A tryptophan on one of the target's strands stands out in this site, contacted by both a loop and a helix of the starting binder. The target is a DUF5655 domain-containing protein from candidate-phyla bacteria, and the binder is a 64-residue minibinder with an N-terminal loop and two helices. All structures and binding changes here are computational predictions, not observations.

Target sequence: MWTCKKCNREFIKTNQSHSCVVYPIDNHFRGKGDKSKALFNALTKSIEDNIGKLKIEALPCCIHLVSHYTFSGVWILKDKIRLDFRVDYEIKSKRFVKVEKLSTNRTLYFVEITKEDDIDPELLGWLKDSYNLKS

Starting binder: NPPFTYPPMSEEELEQFRAYLAEQLEQFLDADAAGELTPGQRENMLDQLIIDRRYYREYKRFGN

Structure prediction before any mutation:
Amino acid sequence: MWTCKKCNREFIKTNQSHSCVVYPIDNHFRGKGDKSKALFNALTKSIEDNIGKLKIEALPCCIHLVSHYTFSGVWILKDKIRLDFRVDYEIKSKRFVKVEKLSTNRTLYFVEITKEDDIDPELLGWLKDSYNLKS
Amino acid sequence: NPPFTYPPMSEEELEQFRAYLAEQLEQFLDADAAGELTPGQRENMLDQLIIDRRYYREYKRFGN
């Protein structure tokens, strides 16, 4: 794995040719309120405290949280955040705002966080599994 | 419950995302053709390509 020092993107090959353009993470937070930013910061701190080191990659679509590969996509919304995680098993929960089955071995689950208490042992357990699957 | 939607992207942002996806696909195809991916690496890279293409398709469909 190689990380471009200019844009911080990761590649398999050293010096991989790419359009070295940085998408500013602050574009995601603009106009969304202080609550959403506080929730994002609480989320990333909880992951680092309970699961492991992460990298943050800002893209036009969303913010990627990365172990070795992306384990969560995060959307900054007005006064809340939305994230997905991907695991290889089925979960039934009222917390999911969307479920997308990608294949027999991969399902994408979407959860919204509206308060810091939503970042609980259940969510962190799911995120840990996604984190390890993508490590 | 409000409907599930993605936040909008500008035309410039949508093009930047498309270019990103094209670069990720090219990197995957080159590494796969060279036999440089373990089965796990291959699966994880394919998963992310599929996920991001679904995001892109939804953004394009809903009228940036």
């Amino acid at each position: 794995m190689w990380t471009c020092k200019k844009c911080n993107r990761e590649f398999i090959k050293t010096n991989q040719s790419h359009s070295c353009v940085v998408y500013p993470i602050d574009n995601h937070f603009r106009g969304k309120g202080d609550k959403s930013k506080a929730l994002f910061n609480a989320l990333t701190k909880s992951i680092e405290d309970n699961i492991g080191k992460l990298k943050i990659e800002a893209l036009p679509c969303c913010i990627h949280l990365v172990s070795h590969y992306t384990f969560s996509g995060v959307w900054i919304l007005k006064d809340k955040i939305r994230l997905d995680f991907r695991v290889d098993y089925e979960i039934k929960s009222k917390r999911f705002v969307k479920v997308e089955k990608l294949s027999t071995n991969r399902t994408l689950y979407f959860v919204e966080i509206t308060k810091e208490d939503d970042i609980d042992p259940e969510l962190l357990g799911w995120l840990k599994d996604s984190y390890n699957l993508k490590s | 419950n409000p409907p599930f939607t993605y936040p909008p992207m500008s035309e410039e942002e949508l093009e930047q995302f498309r270019a990103y996806l094209a670069e990720q696909l090219e990197q995957f195809l080159d590494a796969d053709a060279a036999g440089e991916l373990t089965p796990g690496q291959r699966e994880n890279m394919l998963d992310q390509l599929i996920i991001d293409r679904r995001y892109y398709r939804e953004y394009k469909r809903f009228g940036n």

Mutations always refer to the binder. Each candidate is compared with the working design, the best so far.

## Candidate 1: positions 16 and 44

The pair p.Gln16Glu + p.Asn44Phe seems to hurt predicted binding greatly. In helix 1, Glu16 still rests on target Pro60. In helix 2, Phe44 reaches target Thr70, Arg86 and Leu133 but gives up a hydrogen bond to Lys134, which also loses its salt bridge with binder Asp47. The added packing may not repay those polar losses.

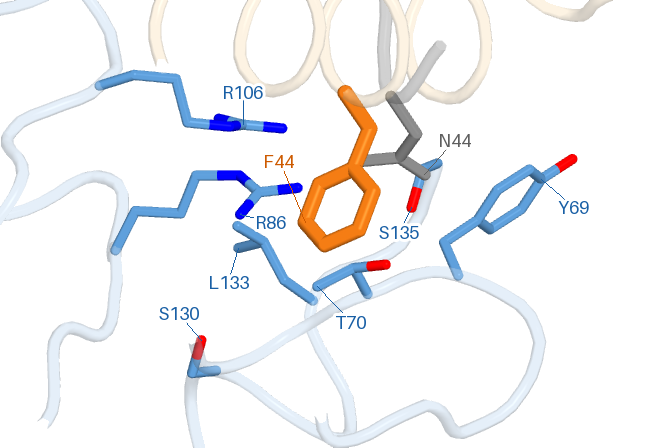
p.Asn44Phe near target Tyr69, Thr70 and Leu133, with the old side chain gray, the new orange and target residues blue. The close-ups each come from a single predicted structure, whose polar contacts are dashed; the text counts only contacts that most of the models share.

## Candidate 2: positions 9 and 27

The p.Met9Ile + p.Gln27Lys variant is predicted to bind more strongly than the working design, and replaces it. Loop residue Ile9 keeps target Pro60 but leaves Cys61. In helix 1, Lys27 only grazes the target, giving up glutamine's packing on target Phe11 and its hydrogen bond to the Ile12 backbone. These thinner contacts do not explain the gain.

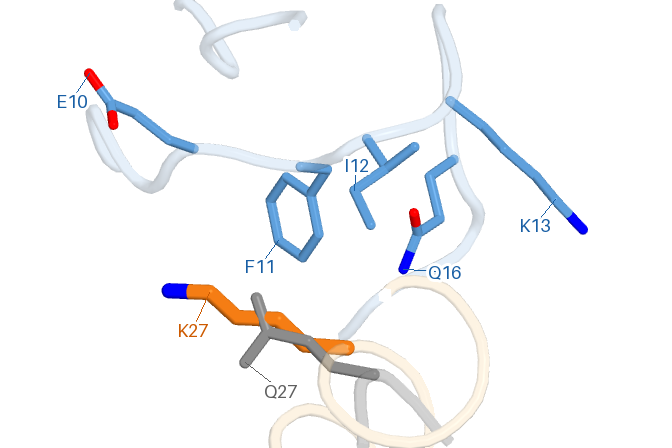
p.Gln27Lys beside target Glu10, Phe11 and Ile12.

## Candidate 3: positions 23 and 48

Following p.Glu23Tyr + p.Gln48Trp, the modelled complex shows severely impaired binding. Binder Tyr23 trades a salt bridge with target Arg9 for packing. In helix 2, Trp48 spreads from target Thr70 onto His64, Phe71 and Ser72, losing the hydrogen bond to Arg86. Large rings may suit these polar surroundings poorly.

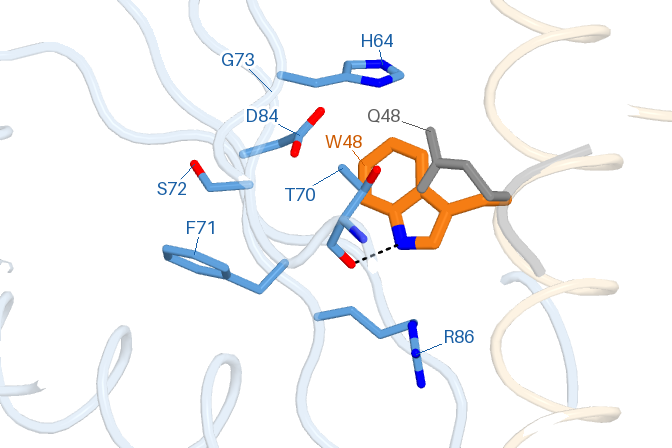
p.Gln48Trp among target His64, Thr70 and Arg86.

## Candidate 4: positions 6 and 55

In predicted binding, p.Tyr6Val + p.Tyr55Ala leaves the binder on par with the working design. Both tyrosines lie against target Trp75, and binder Tyr55 also hydrogen-bonds to target Asp84 and Arg86. Neither replacement keeps a lasting contact, so these rings appear dispensable. Ties are not carried forward.

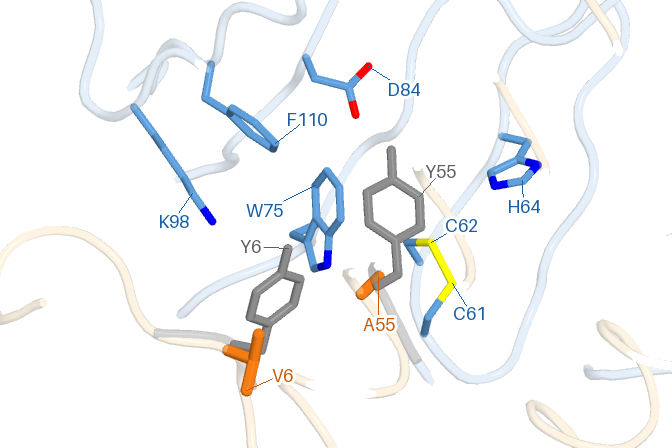
p.Tyr6Val + p.Tyr55Ala around target Trp75 and Asp84.

## Candidate 5: positions 5 and 13

As a variant of the working design, p.Thr5Glu + p.Glu13Trp is a weaker predicted binder. Glu5 retains the loop's backbone hydrogen bond to target Arg82. In helix 1, Trp13 covers target Tyr23, Pro24 and Pro60 but lacks glutamate's hydrogen bond to that tyrosine, a possible cause.

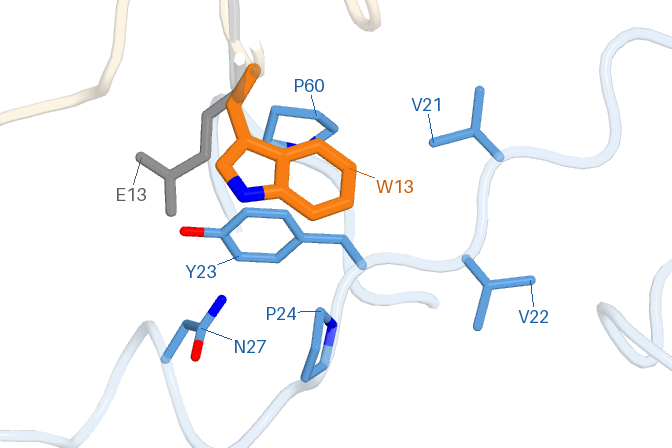
p.Glu13Trp beside target Tyr23, Pro24 and Pro60.

## Candidate 6: positions 47 and 52

In helix 2, p.Asp47Asn + p.Asp52Glu seems to hurt computed binding. Neutral Asn47 touches target Arg86 and Arg106 but forfeits the salt bridges to Arg106 and Lys134. The longer Glu52 keeps a hydrogen bond to target His64 and adds packing there. Either lost charge or added length could be responsible.

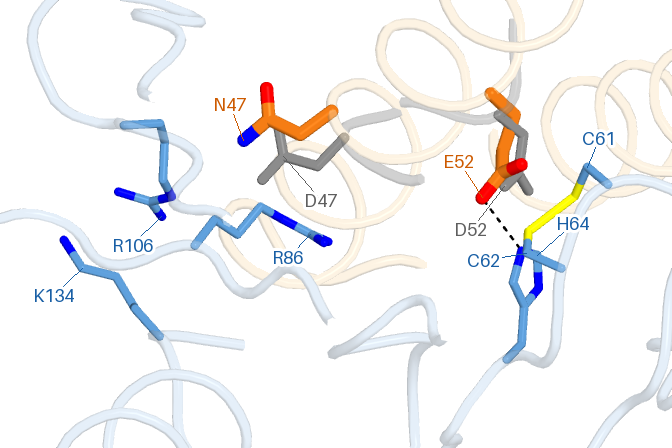
p.Asp47Asn + p.Asp52Glu with target His64, Arg106 and Lys134.

## Candidate 7: positions 6 and 30

The p.Tyr6Asp + p.Asp30Tyr variant is expected to bind less strongly than the working design. Asp6 leaves target Trp75, and binder Phe4 loses its seat on target Arg82, Val97 and Lys98. In helix 1, Tyr30 exchanges a salt bridge with target Lys13 for packing on Ile12. Since valine is tolerated at position 6, a charge there may unsettle the loop, though Tyr30 could also contribute.

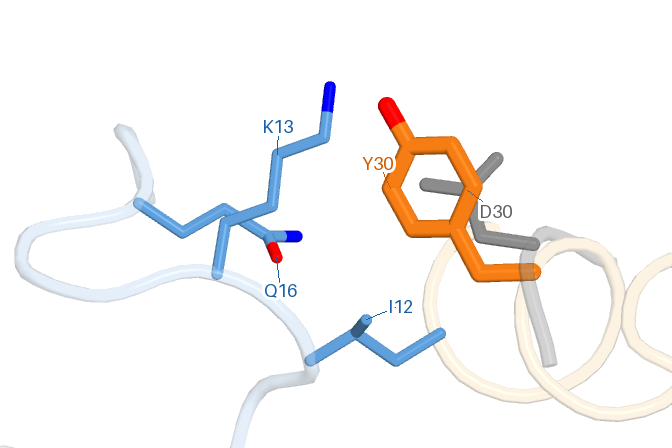
p.Asp30Tyr near target Ile12, Lys13 and Gln16.

## Candidate 8: positions 27 and 30

Following p.Lys27Ala + p.Asp30Glu, predicted binding is essentially unchanged. Position 27 skims the target with either side chain, while Glu30 preserves the salt bridge to target Lys13 and drops a hydrogen bond to target Gln16. This part of helix 1 seems to accept modest changes.

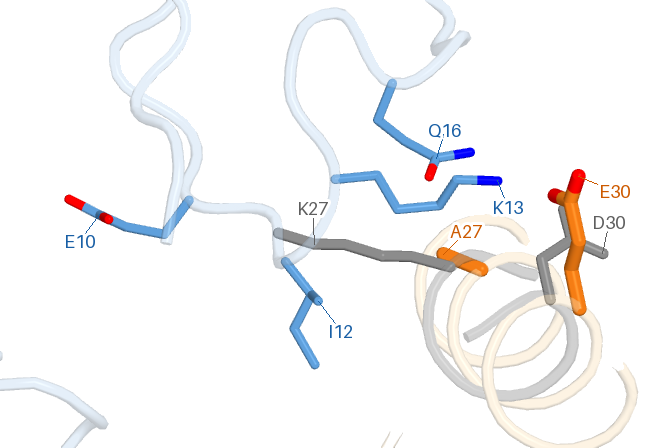
p.Lys27Ala + p.Asp30Glu beside target Lys13 and Gln16.

## Candidate 9: positions 51 and 55

For modelled binding, p.Ile51Trp + p.Tyr55Trp puts the binder roughly level with the working design. Trp51 extends beyond target Leu102 and Leu108 to Lys98, Glu100 and Phe110. Trp55 stays against target Trp75 without tyrosine's hydrogen bonds. Covering more of the strands brings no evident net benefit.

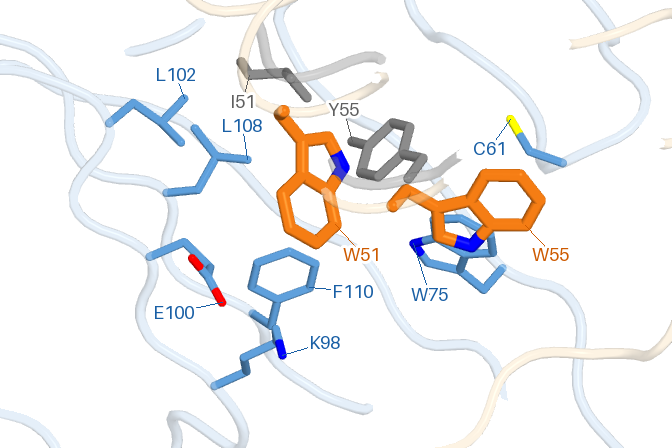
p.Ile51Trp + p.Tyr55Trp with target Trp75, Leu102 and Phe110.

## Candidate 10: positions 23 and 55

With p.Glu23Asp + p.Tyr55Leu, the design is a stronger predicted binder, and both mutations are kept. The shorter Asp23 exchanges the salt bridge with target Arg9 for a hydrogen bond to the Ser19 backbone. Leu55 sheds tyrosine's hydrogen bonds and nestles against target Cys61 and Trp75. Leucine plausibly suits that nonpolar patch, but neither mutation can take sole credit.

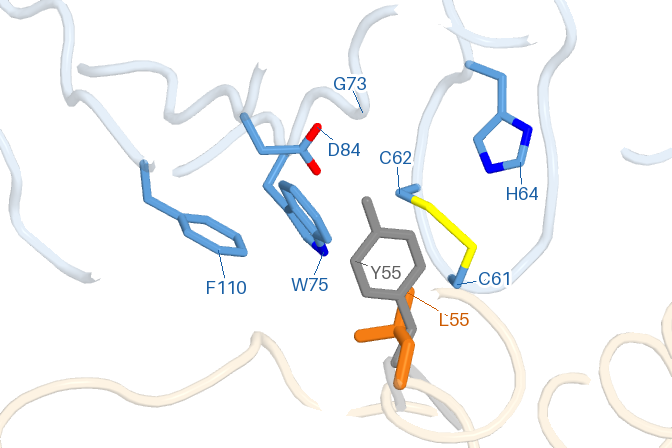
p.Tyr55Leu near target Cys61, Trp75 and Asp84.

## Candidate 11: positions 23 and 51

The combination p.Asp23Glu + p.Ile51Ser seems not to matter for predicted binding. Glu23 recovers the salt bridge to target Arg9, while the small Ser51 keeps target Leu102 but loses Arg86 and Leu108. Both mutations may be harmless, or their effects may cancel.

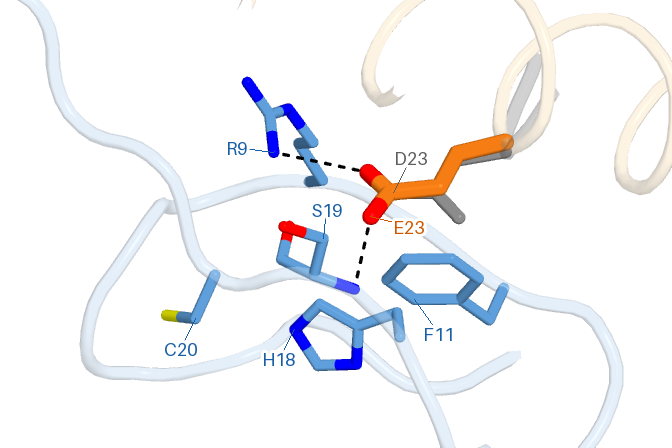
p.Asp23Glu beside target Arg9, His18 and Ser19.

## Candidate 12: positions 13 and 54

The p.Glu13Phe + p.Arg54Lys variant is computed to bind far less strongly than the working design. Phe13 abandons target Tyr23 and lies on Pro60 and Cys61. In helix 2, Lys54 still pairs with target Glu100 but misses arginine's hydrogen bond to the Lys101 backbone. Binder Phe4 and Thr5 also lose contacts, suggesting a disturbance that reaches the loop.

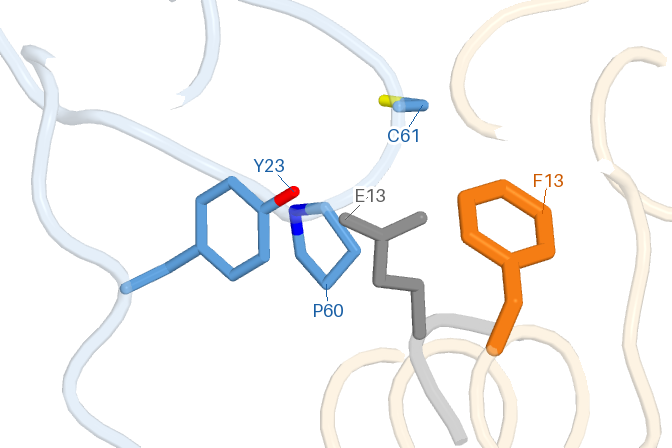
p.Glu13Phe with target Tyr23, Pro60 and Cys61.

## Candidate 13: positions 27 and 30

Following p.Lys27Ala + p.Asp30Glu, now on the newer working design, the complex again shows about the same predicted binding. Position 27 shifts from target Glu10 to target Phe11 and Gln16. Glu30 swaps contact with target Ile12 for a salt bridge to Lys13. A new charge pair evidently need not bring a net gain.

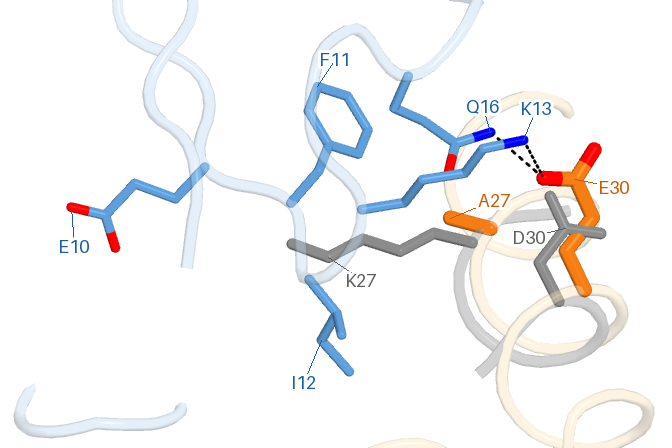
p.Lys27Ala + p.Asp30Glu near target Glu10, Phe11 and Lys13.

## Candidate 14: positions 13 and 16

In predicted binding, p.Glu13Ile + p.Gln16Tyr makes the binder far inferior to the working design. Binder Tyr16 expands from target Val21 across a broad patch, but Ile13 cannot hydrogen-bond to target Tyr23, and binder Phe4 and Thr5 again lose contacts. Every replacement of Glu13 accompanies a setback, which implicates the glutamate without isolating it.

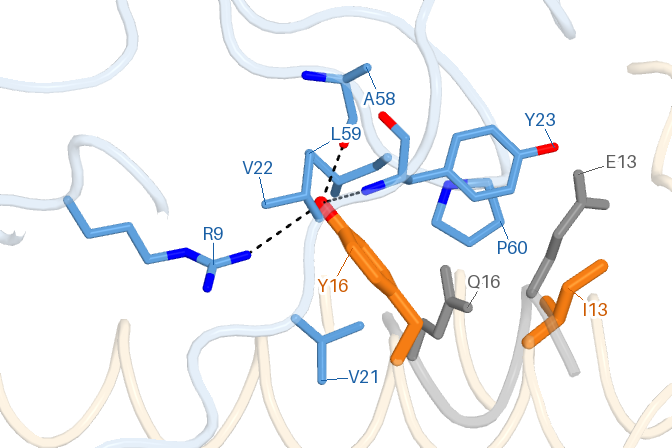
p.Glu13Ile + p.Gln16Tyr among target Val21, Tyr23 and Pro60.

## Candidate 15: positions 48 and 51

As a variant of the working design, p.Gln48Asp + p.Ile51Ser is predicted to be about equally effective. Asp48 loses the hydrogen bond to target Arg86 but bonds to the Thr70 backbone and takes over the target Lys134 salt bridge from binder Asp47, perhaps compensating. Ser51 again retains only target Leu102.

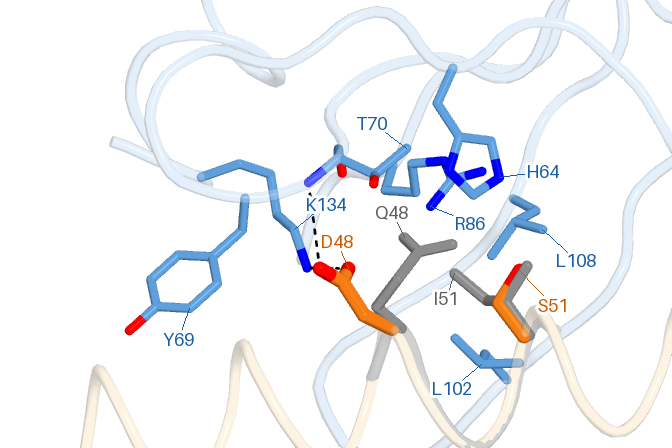
p.Gln48Asp + p.Ile51Ser with target Thr70, Leu102 and Lys134.

## Candidate 16: positions 4 and 52

The pair p.Phe4Tyr + p.Asp52Glu seems to hurt modelled binding. Tyr4 keeps phenylalanine's partners, and Glu52 engages target His64, which aspartate only brushes. The contacts offer no clear explanation, although both candidates carrying Glu52 fare worse.

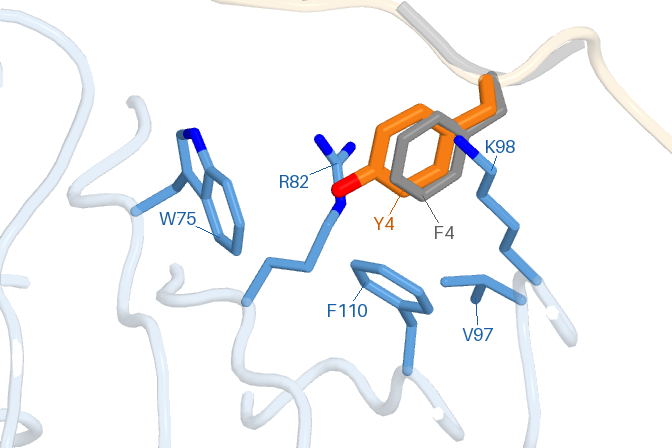
p.Phe4Tyr against target Arg82, Val97, Lys98 and Phe110.

## Candidate 17: positions 19 and 47

The p.Ala19Thr + p.Asp47Tyr variant is predicted to bind about as strongly as the working design. In helix 1, Thr19 adds a hydrogen bond to target Ser19. Tyr47 replaces the salt bridges to target Arg106 and Lys134 with wider packing and a hydrogen bond to Ser103. The charge at position 47 thus appears replaceable when other contacts make up for it.

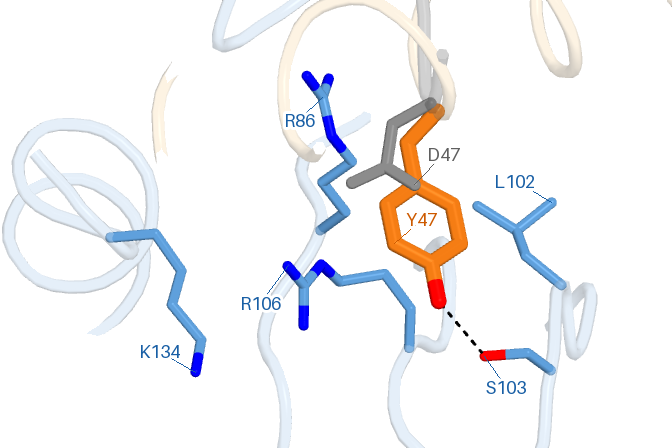
p.Asp47Tyr near target Ser103, Arg106 and Lys134.

The best design overall is candidate 10, carrying p.Met9Ile + p.Glu23Asp + p.Gln27Lys + p.Tyr55Leu, with far better predicted binding than the start.

Final sequence: NPPFTYPPISEEELEQFRAYLADQLEKFLDADAAGELTPGQRENMLDQLIIDRRLYREYKRFGN

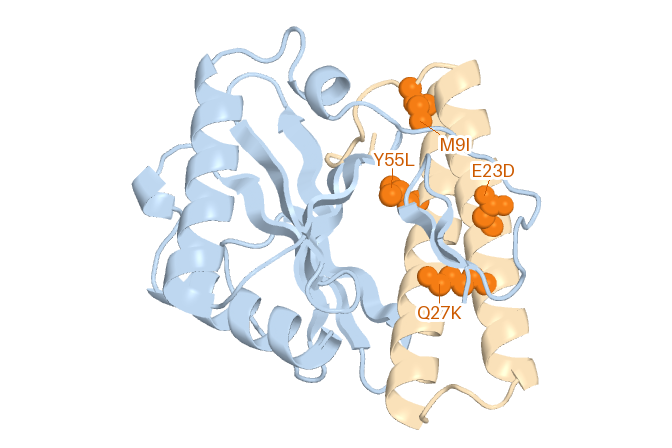
The final complex, with the target pale blue, the binder pale orange and side chains that differ from the start as orange spheres.

Against this target, the predictions favor a binder that engages with its loop and both helices. In the loop, Phe4 sits on target Arg82, Val97, Lys98 and Phe110, and every candidate that loosens this contact fares worse. Helix 1 appears to need a hydrogen-bonding glutamate at position 13 for target Tyr23. It also supplies aromatic Phe17 and Tyr20 near target Pro60 and Leu59, and an acid at position 23 beside target His18 and Ser19.

In helix 2, the favored design presents polar or acidic residues at positions 43, 44, 47 and 48 to target Arg86, Arg106 and Lys134. Binder Arg54 pairs with target Glu100, while binder Leu55 and Tyr59 meet target Cys61 and Trp75. Positions 27 and 51 tolerate varied sizes.

Because mutations come in pairs, the warnings remain inferences. The predictions favor avoiding hydrophobic replacements at binder position 13, large rings at 44 and 48, and glutamate at 52, even when these add contact with the target.